# Side-chain preferences of a minibinder against a META domain protein

The target was a META domain-containing protein from Flavobacteriaceae, or possibly one domain of it: MKNLSIFLVLMLSLIACTSDDSDSSMITVEDMAQIRATVSSGNWVVSKYIDSGKDETSDYSGYSFSFNTDGSLVASNPTSTIEGTWSVTNDDSSDDDSADNDVDFNIFFQSPELLNEFTDDWDIVSYSSTRIELKDVSGGDGTTDNLVFEKN

The starting design was a 67-residue minibinder: SWEIKILSKIMNILETIIVTLFTIIRIFKKNGVSSTIISILTTIFYILQKIYFRIFKRKKELERQNQ

The two are predicted to dock like this:
């Protein structure tokens, strides 16, 4: 059993070296599995949504979000349940010289229009065990959309 | 306004394709289909989503300009 214990310690050391759930200004490929594991645990609510400079957070009051491991994203309110999709992807298709531009938090809702507003390949600002902050910067008018989910 | 209507029509077609493809991928994963086939379909799904996101962003920009 001593050889098994040494192997487990080495595996834990490697995980500790590659795992970081603290607030970070740079999200890398190594964070992707942790982000997926974090959001797929529990239920989430919208704590902030800024659309073109306007705070629209209250429009999402009553919605609860579940990020399922099969890639489905379920939004529920007292009267309806809507299914969309989510994923965390590494996309190096732009003129890439920044690692944080390579990781997208993708959200897709076909309907209703209220949830369709979240459809985007979001940039990840930060994440923790209870909070994920997303942003999208419009290149045309310089506005920034901000979407924050918090664990309920 | 014509551009917005055309983009909306393209988006509706893409939405249907994307939702259908997601459903197919989930069914194939559940039934133990080859990981190679799943990877190909998932890549196509992500490509179509990227195209959809670009069209959606273009539509939103046009809506801002027309207001």
């Amino acid at each position: 059993m001593k050889n098994l214990s040494i192997f487990l310690v080495l595996m834990l050391s490697l995980i500790a070296c590659t795992s970081d759930d603290s607030d970070s200004s740079m999200i890398t490929v190594e964070d992707m599995a942790q982000i997926r594991a974090t959001v797929s645990s529990g239920n989430w609510v919208v704590s902030k949504y800024i659309d073109s400079g306007k705070d629209e957070t209250s429009d999402y009051s009553g919605y609860s979000f579940s990020f399922n491991t099969d890639g489905s994203l379920v939004a529920s309110n007292p009267t309806s349940t809507i299914e969309g999709t989510w994923s965390v992807t590494n996309d190096d298709s732009s003129d890439d010289d920044s690692a944080d531009n390579d990781v997208d938090f993708n959200i897709f809702f076909q309907s209703p229009e209220l949830l369709n507003e979240f459809t985007d390949d979001w940039d990840i600002v930060s994440y923790s065990s209870t909070r994920i902050e997303l942003k999208d910067v419009s290149g045309g008018d310089g506005t920034t959309d901000n979407l924050v989910f918090e664990k309920n | 306004s014509w551009e917005i209507k055309i983009l909306s029509k393209i988006m509706n077609i893409l939405e249907t394709i994307i939702v259908t493809l997601f459903t197919i991928i989930r069914i194939f994963k559940k039934n133990g289909v080859s990981s190679t086939i799943i990877s190909i379909l998932t890549t196509i799904f992500y490509i179509l989503q990227k195209i959809y996101f670009r069209i959606f962003k273009r539509k939103k920009e046009l809506e801002r300009q027309n207001q």

The site consisted mostly of β-strands. Binder helix 1 ran from target F108 and Q110 to the acidic pair D70 and E83. Helix 2 crossed target T85 and continued past N116 and T119, alongside a surface rich in aspartates.

All structures and effects on binding were computed, and none was measured experimentally. Each mutant was made from, and compared with, the best design so far, called the incumbent.

## Helix 1 and the strand around target T85

Under E15W, predicted binding was far worse. In helix 1, the glutamate had rested against target F108 and Q110. Tryptophan kept both contacts, reached F109 and hydrogen-bonded to Q110, but binder V19 lost its packing against target F108, as did binder K50 against target D91. The bulky ring may have disturbed the wider fit.

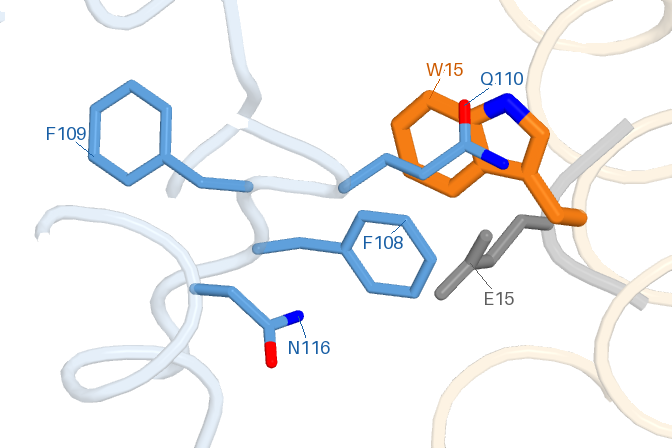
E15W beside target F108, F109, Q110 and N116, with the old side chain gray, the new one orange and target residues blue. The close-ups each come from a single predicted structure, whose polar contacts are dashed; the text counts only contacts that most of the models share.

The computed effect of Q49A on binding was strongly unfavorable. This helix 2 glutamine had hydrogen-bonded to target T85, which an alanine side chain cannot do, and the mutant could not be placed reliably on the target.

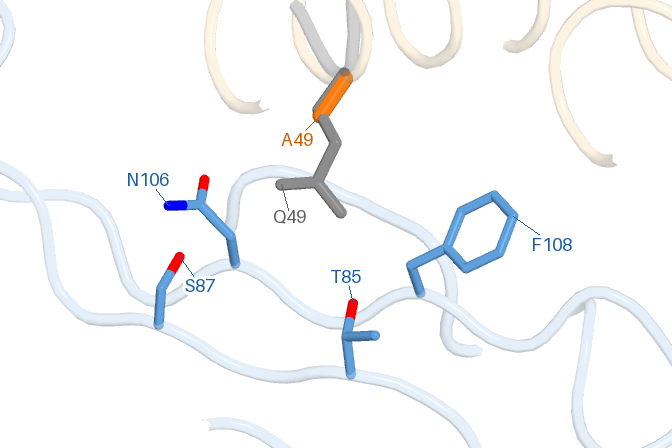
Q49A overlaid on the earlier design's pose, with target T85, S87, N106 and F108.

Adding R26I was expected to make binding much weaker. Arginine had linked helix 1 to target D70 and E83 through salt bridges. Isoleucine lacks both its charge and its reach, which probably explains why no convincing complex emerged.

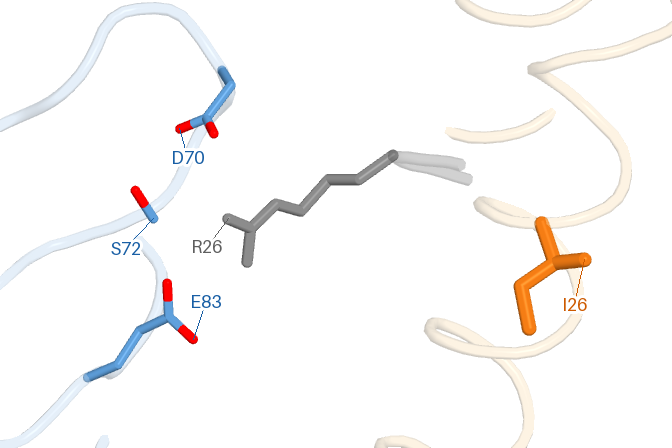
R26I overlaid on the earlier design's pose, with target D70, S72 and E83.

Under Q49V, modelled binding was far worse. Valine, like alanine, could not replace the hydrogen bond to target T85, and the placement was again uncertain. Both results suggested a need for a longer, polar side chain.

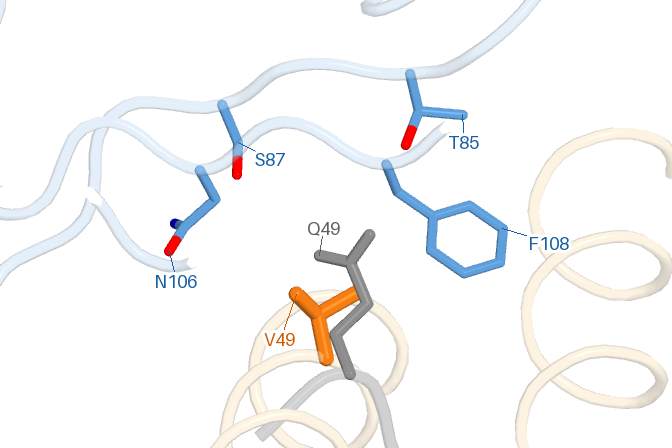
Q49V with target T85, S87, N106 and F108.

## The patch around target D120

The predicted effect of F53T on binding was essentially null. The helix 2 phenylalanine had lain against target N106, T119, D120 and D121, whereas threonine touched only D120. A new hydrogen bond from binder Y52 to target N116 may have offset the loss. The starting design remained the incumbent.

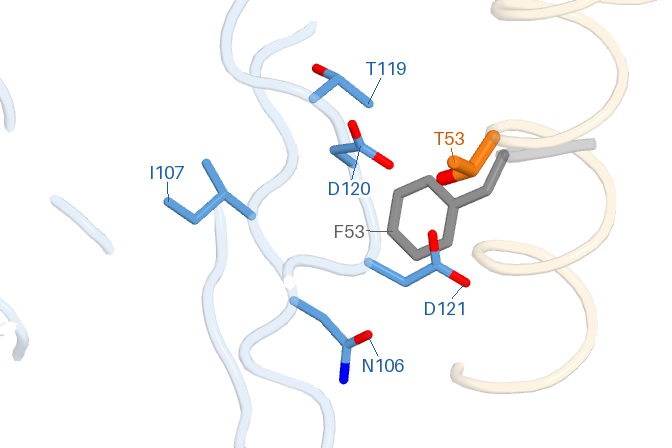
F53T with target N106, I107, T119, D120 and D121.

Adding F53M was expected to tighten binding, and this mutant became the incumbent. Methionine retained target T119, D120 and D121, and binder Y52 again bonded to target N116, although binder K50 no longer packed against target D91. Since threonine had also allowed that bond, methionine's advantage plausibly lay in a flexible chain long enough to preserve most of the packing.

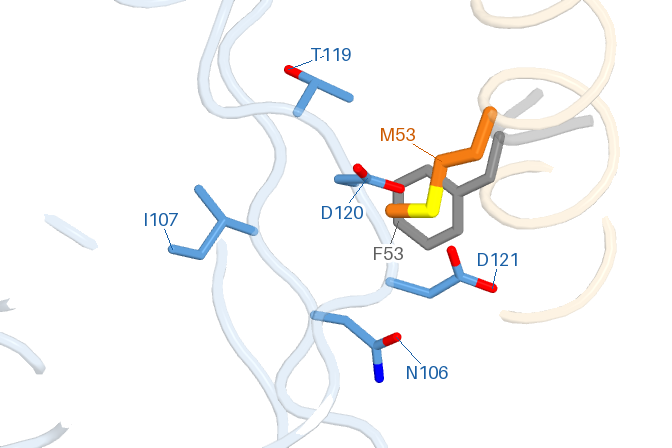
F53M with target N106, I107, T119, D120 and D121.

Under K57R, predicted binding was worse. One turn along helix 2, lysine had paired with target D120, D121 and D136. Arginine missed D136, and binder R64 lost its salt bridge to target D141, though binder R26 gained packing against target D70. The compact ammonium group apparently fitted this cluster better than a broad guanidinium.

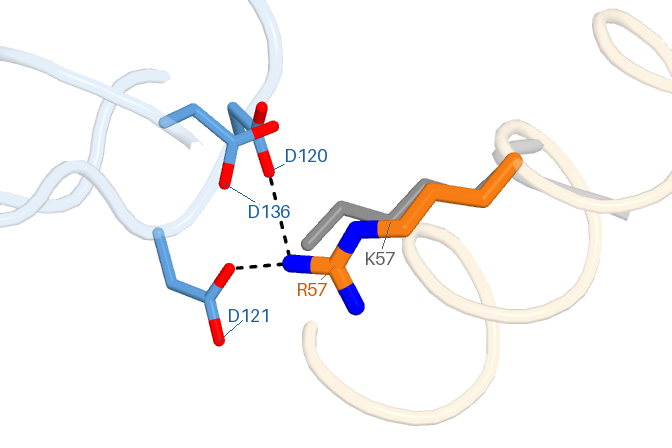
K57R with target D120, D121 and D136.

## Target Q110, D104 and N116

The computed effect of E15Q on binding was unfavorable. Glutamine removed the negative charge but met target F108 and Q110 just as glutamate had, so the contacts did not explain the decline.

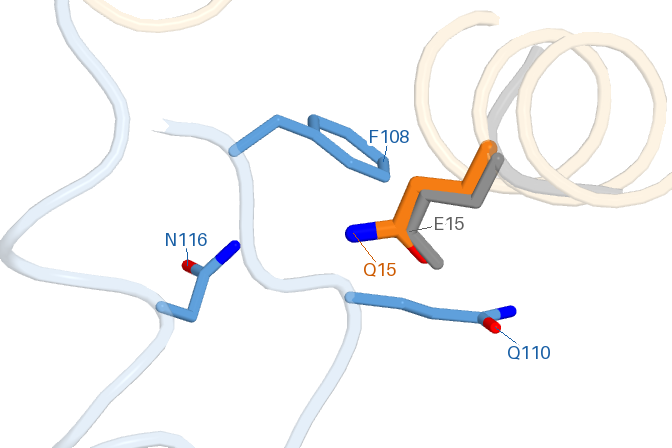
E15Q with target F108, Q110 and N116.

Adding K50R was predicted to weaken binding greatly. This helix 2 lysine had bridged target D104 and D121, and the arginine mutant gave no dependable bound structure. Because the charge was conserved, size or geometry was the likely cause.

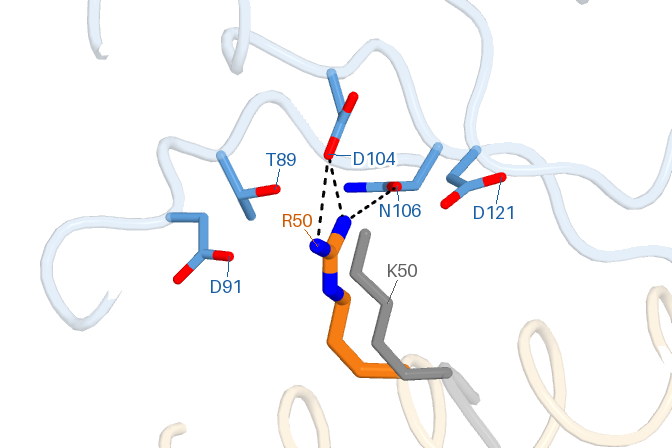
K50R with target T89, D91, D104, N106 and D121.

Under Y52F, modelled binding was far worse. From helix 2, tyrosine had leaned on target F108 and T119 and hydrogen-bonded to N116. Removing only its hydroxyl left the binding mode uncertain, suggesting that this bond helped to position the helix.

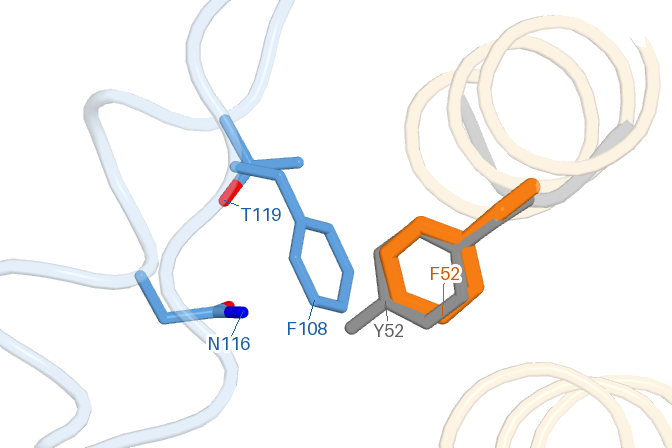
Y52F with target F108, N116 and T119.

The predicted effect of F56H on binding was favorable, and the mutation joined F53M in the incumbent. Phenylalanine, a turn beyond binder Y52, had packed against target N116 and T119. Histidine instead hydrogen-bonded to N116, so a polar ring seemed the better partner for this amide. The gain came despite binder E61 now lying near the like-charged target D141.

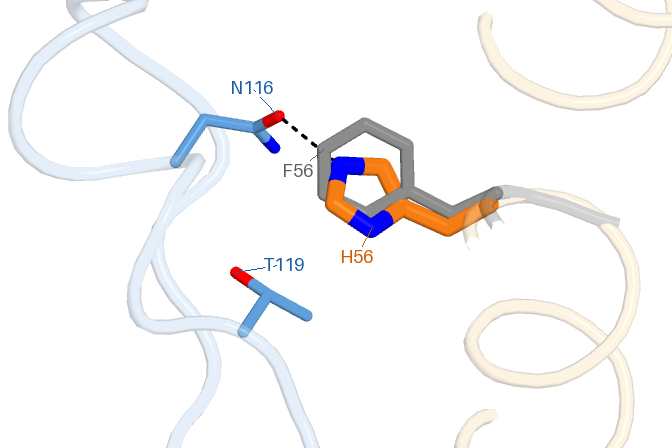
F56H with target N116 and T119.

## The flanks of the site and the aspartate cluster

Adding E15D+K60L was expected to make binding much weaker. Aspartate kept the contact with target Q110, but leucine, late in helix 2, gave up salt bridges to target D51 and E117 and found no lasting partner. Target F108 lost binder V19 and gained binder Q49, while binder E61 was no longer close to target D141. The lost salt bridges were a plausible cause, but neither mutation was tested alone.

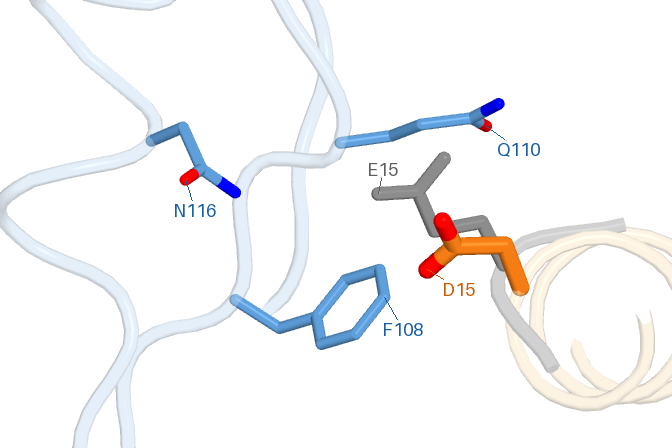
E15D with target F108, Q110 and N116.

Under F22L, predicted binding was far worse. The helix 1 ring had covered target G71, S72 and T85, whereas leucine only grazed T85, and binder V19 lost target F108 and Q110. These small target residues probably offered a shallow surface suited to a flat ring.

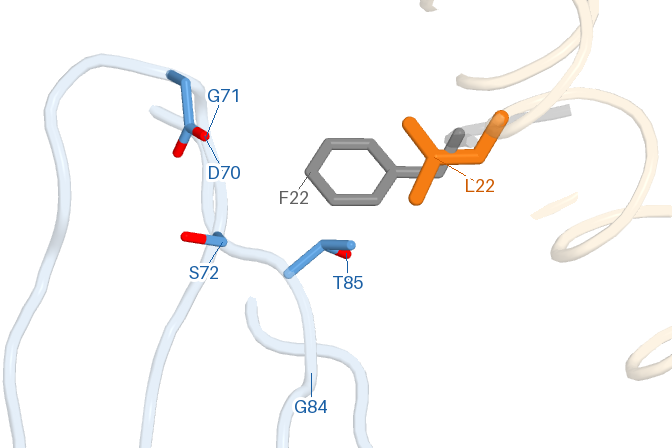
F22L with target D70, G71, S72, G84 and T85.

The computed effect of K57I on binding was strongly unfavorable. Isoleucine could form none of the lysine's salt bridges to target D120, D121 and D136, and no reliable complex was obtained. Together with K57R, this suggested that both charge and shape mattered here.

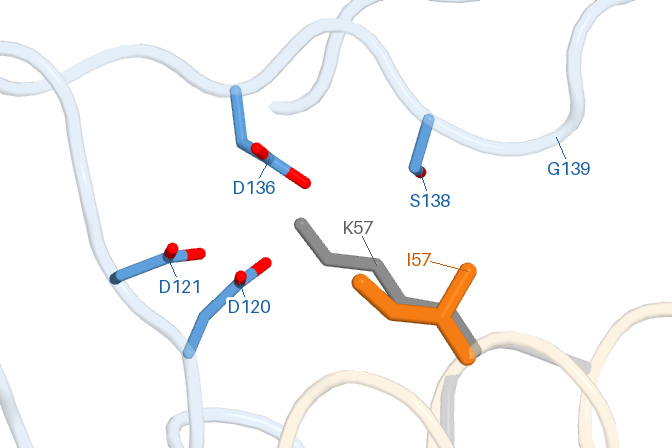
K57I with target D120, D121, D136, S138 and G139.

## The strand from target E83 to T89

Adding I6M+Y46L was predicted to tighten binding, and both mutations were carried forward. Position 6, in helix 1, had no persistent target contact before or after. In helix 2, tyrosine had touched target S87 and T89, while leucine kept only T89. Binder R64 also gained a hydrogen bond to target S52, which may have helped, but neither mutation could be credited separately.

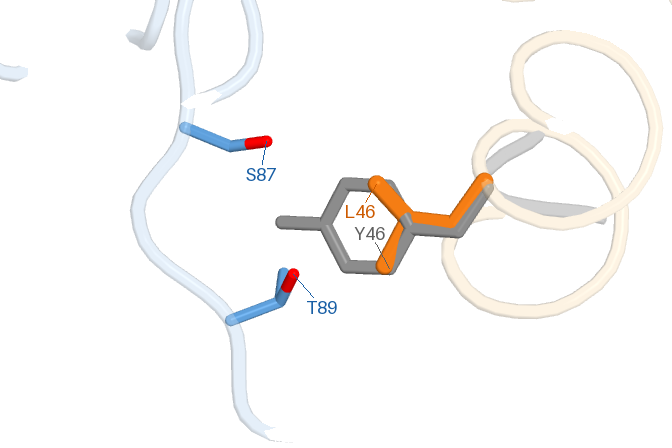
Y46L with target S87 and T89.

Under F22D, modelled binding was worse. Aspartate gave up the ring's packing against target G71, S72 and T85 and brought a negative charge near E83, presumably causing repulsion. Binder R26 lost its salt bridge to target E83 and its packing against D70, and binder E15 parted from target F108.

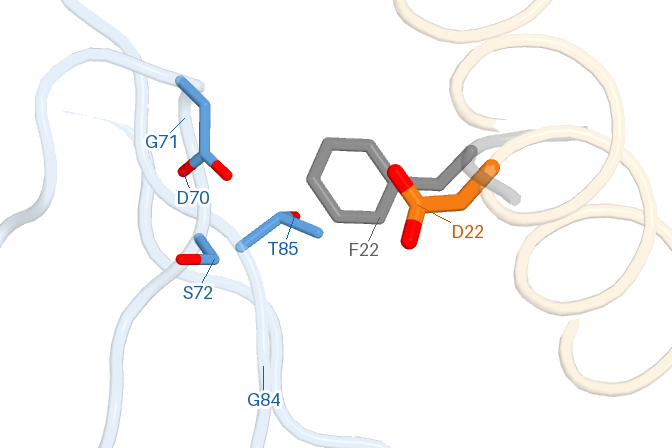
F22D with target D70, G71, S72, G84 and T85.

The predicted effect of Q49V on binding, now tested in the newer incumbent, was unfavorable. Valine lost the hydrogen bond to target T85 and merely brushed F108, apparently a poor exchange.

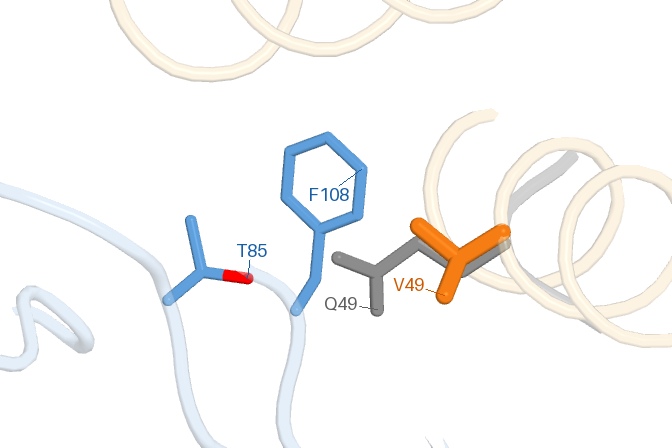
Q49V with target T85 and F108.

## The interface as a whole

The best design, I6M+Y46L+F53M+F56H, had a confidently modelled interface and was predicted to bind far better than the starting design: SWEIKMLSKIMNILETIIVTLFTIIRIFKKNGVSSTIISILTTIFLILQKIYMRIHKRKKELERQNQ

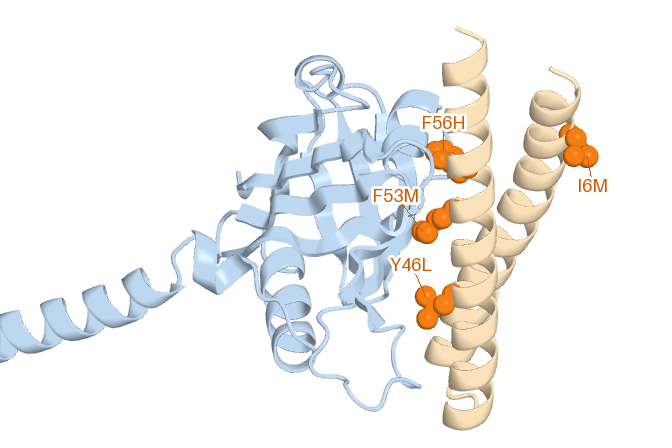
The final complex, with the target pale blue, the binder pale orange and the side chains that differ from the start as orange spheres.

The predictions favored a binder that met the target's acidic groups with positive side chains. Binder R26 paired with target D70 and E83, binder K50 with target D91, D104 and D121, and binder K57 with target D120, D121 and D136. Binder K60, facing target D51 and E117, also seemed worth keeping, although the evidence came from a double mutant.

Between these charges, the models favored hydrogen bonds from binder Q49 to target T85, and from binder Y52 and H56 to target N116. Within the binder, they preferred phenylalanine at 22, flexible methionine at 53 and glutamate at 15, while leucine at 46 was supported only together with methionine at 6. Binder I18 and V19 lay against target F108, and binder F45 against target T85, but these were never varied.

The predictions argued against hydrophobic replacements for the salt-bridging residues, arginine at 50 or 57, small nonpolar residues at 49, loss of the hydroxyl at 52, leucine or aspartate at 22, and tryptophan or glutamine at 15. Neither a conservative substitution nor extra local contact was enough to ensure that predicted binding held.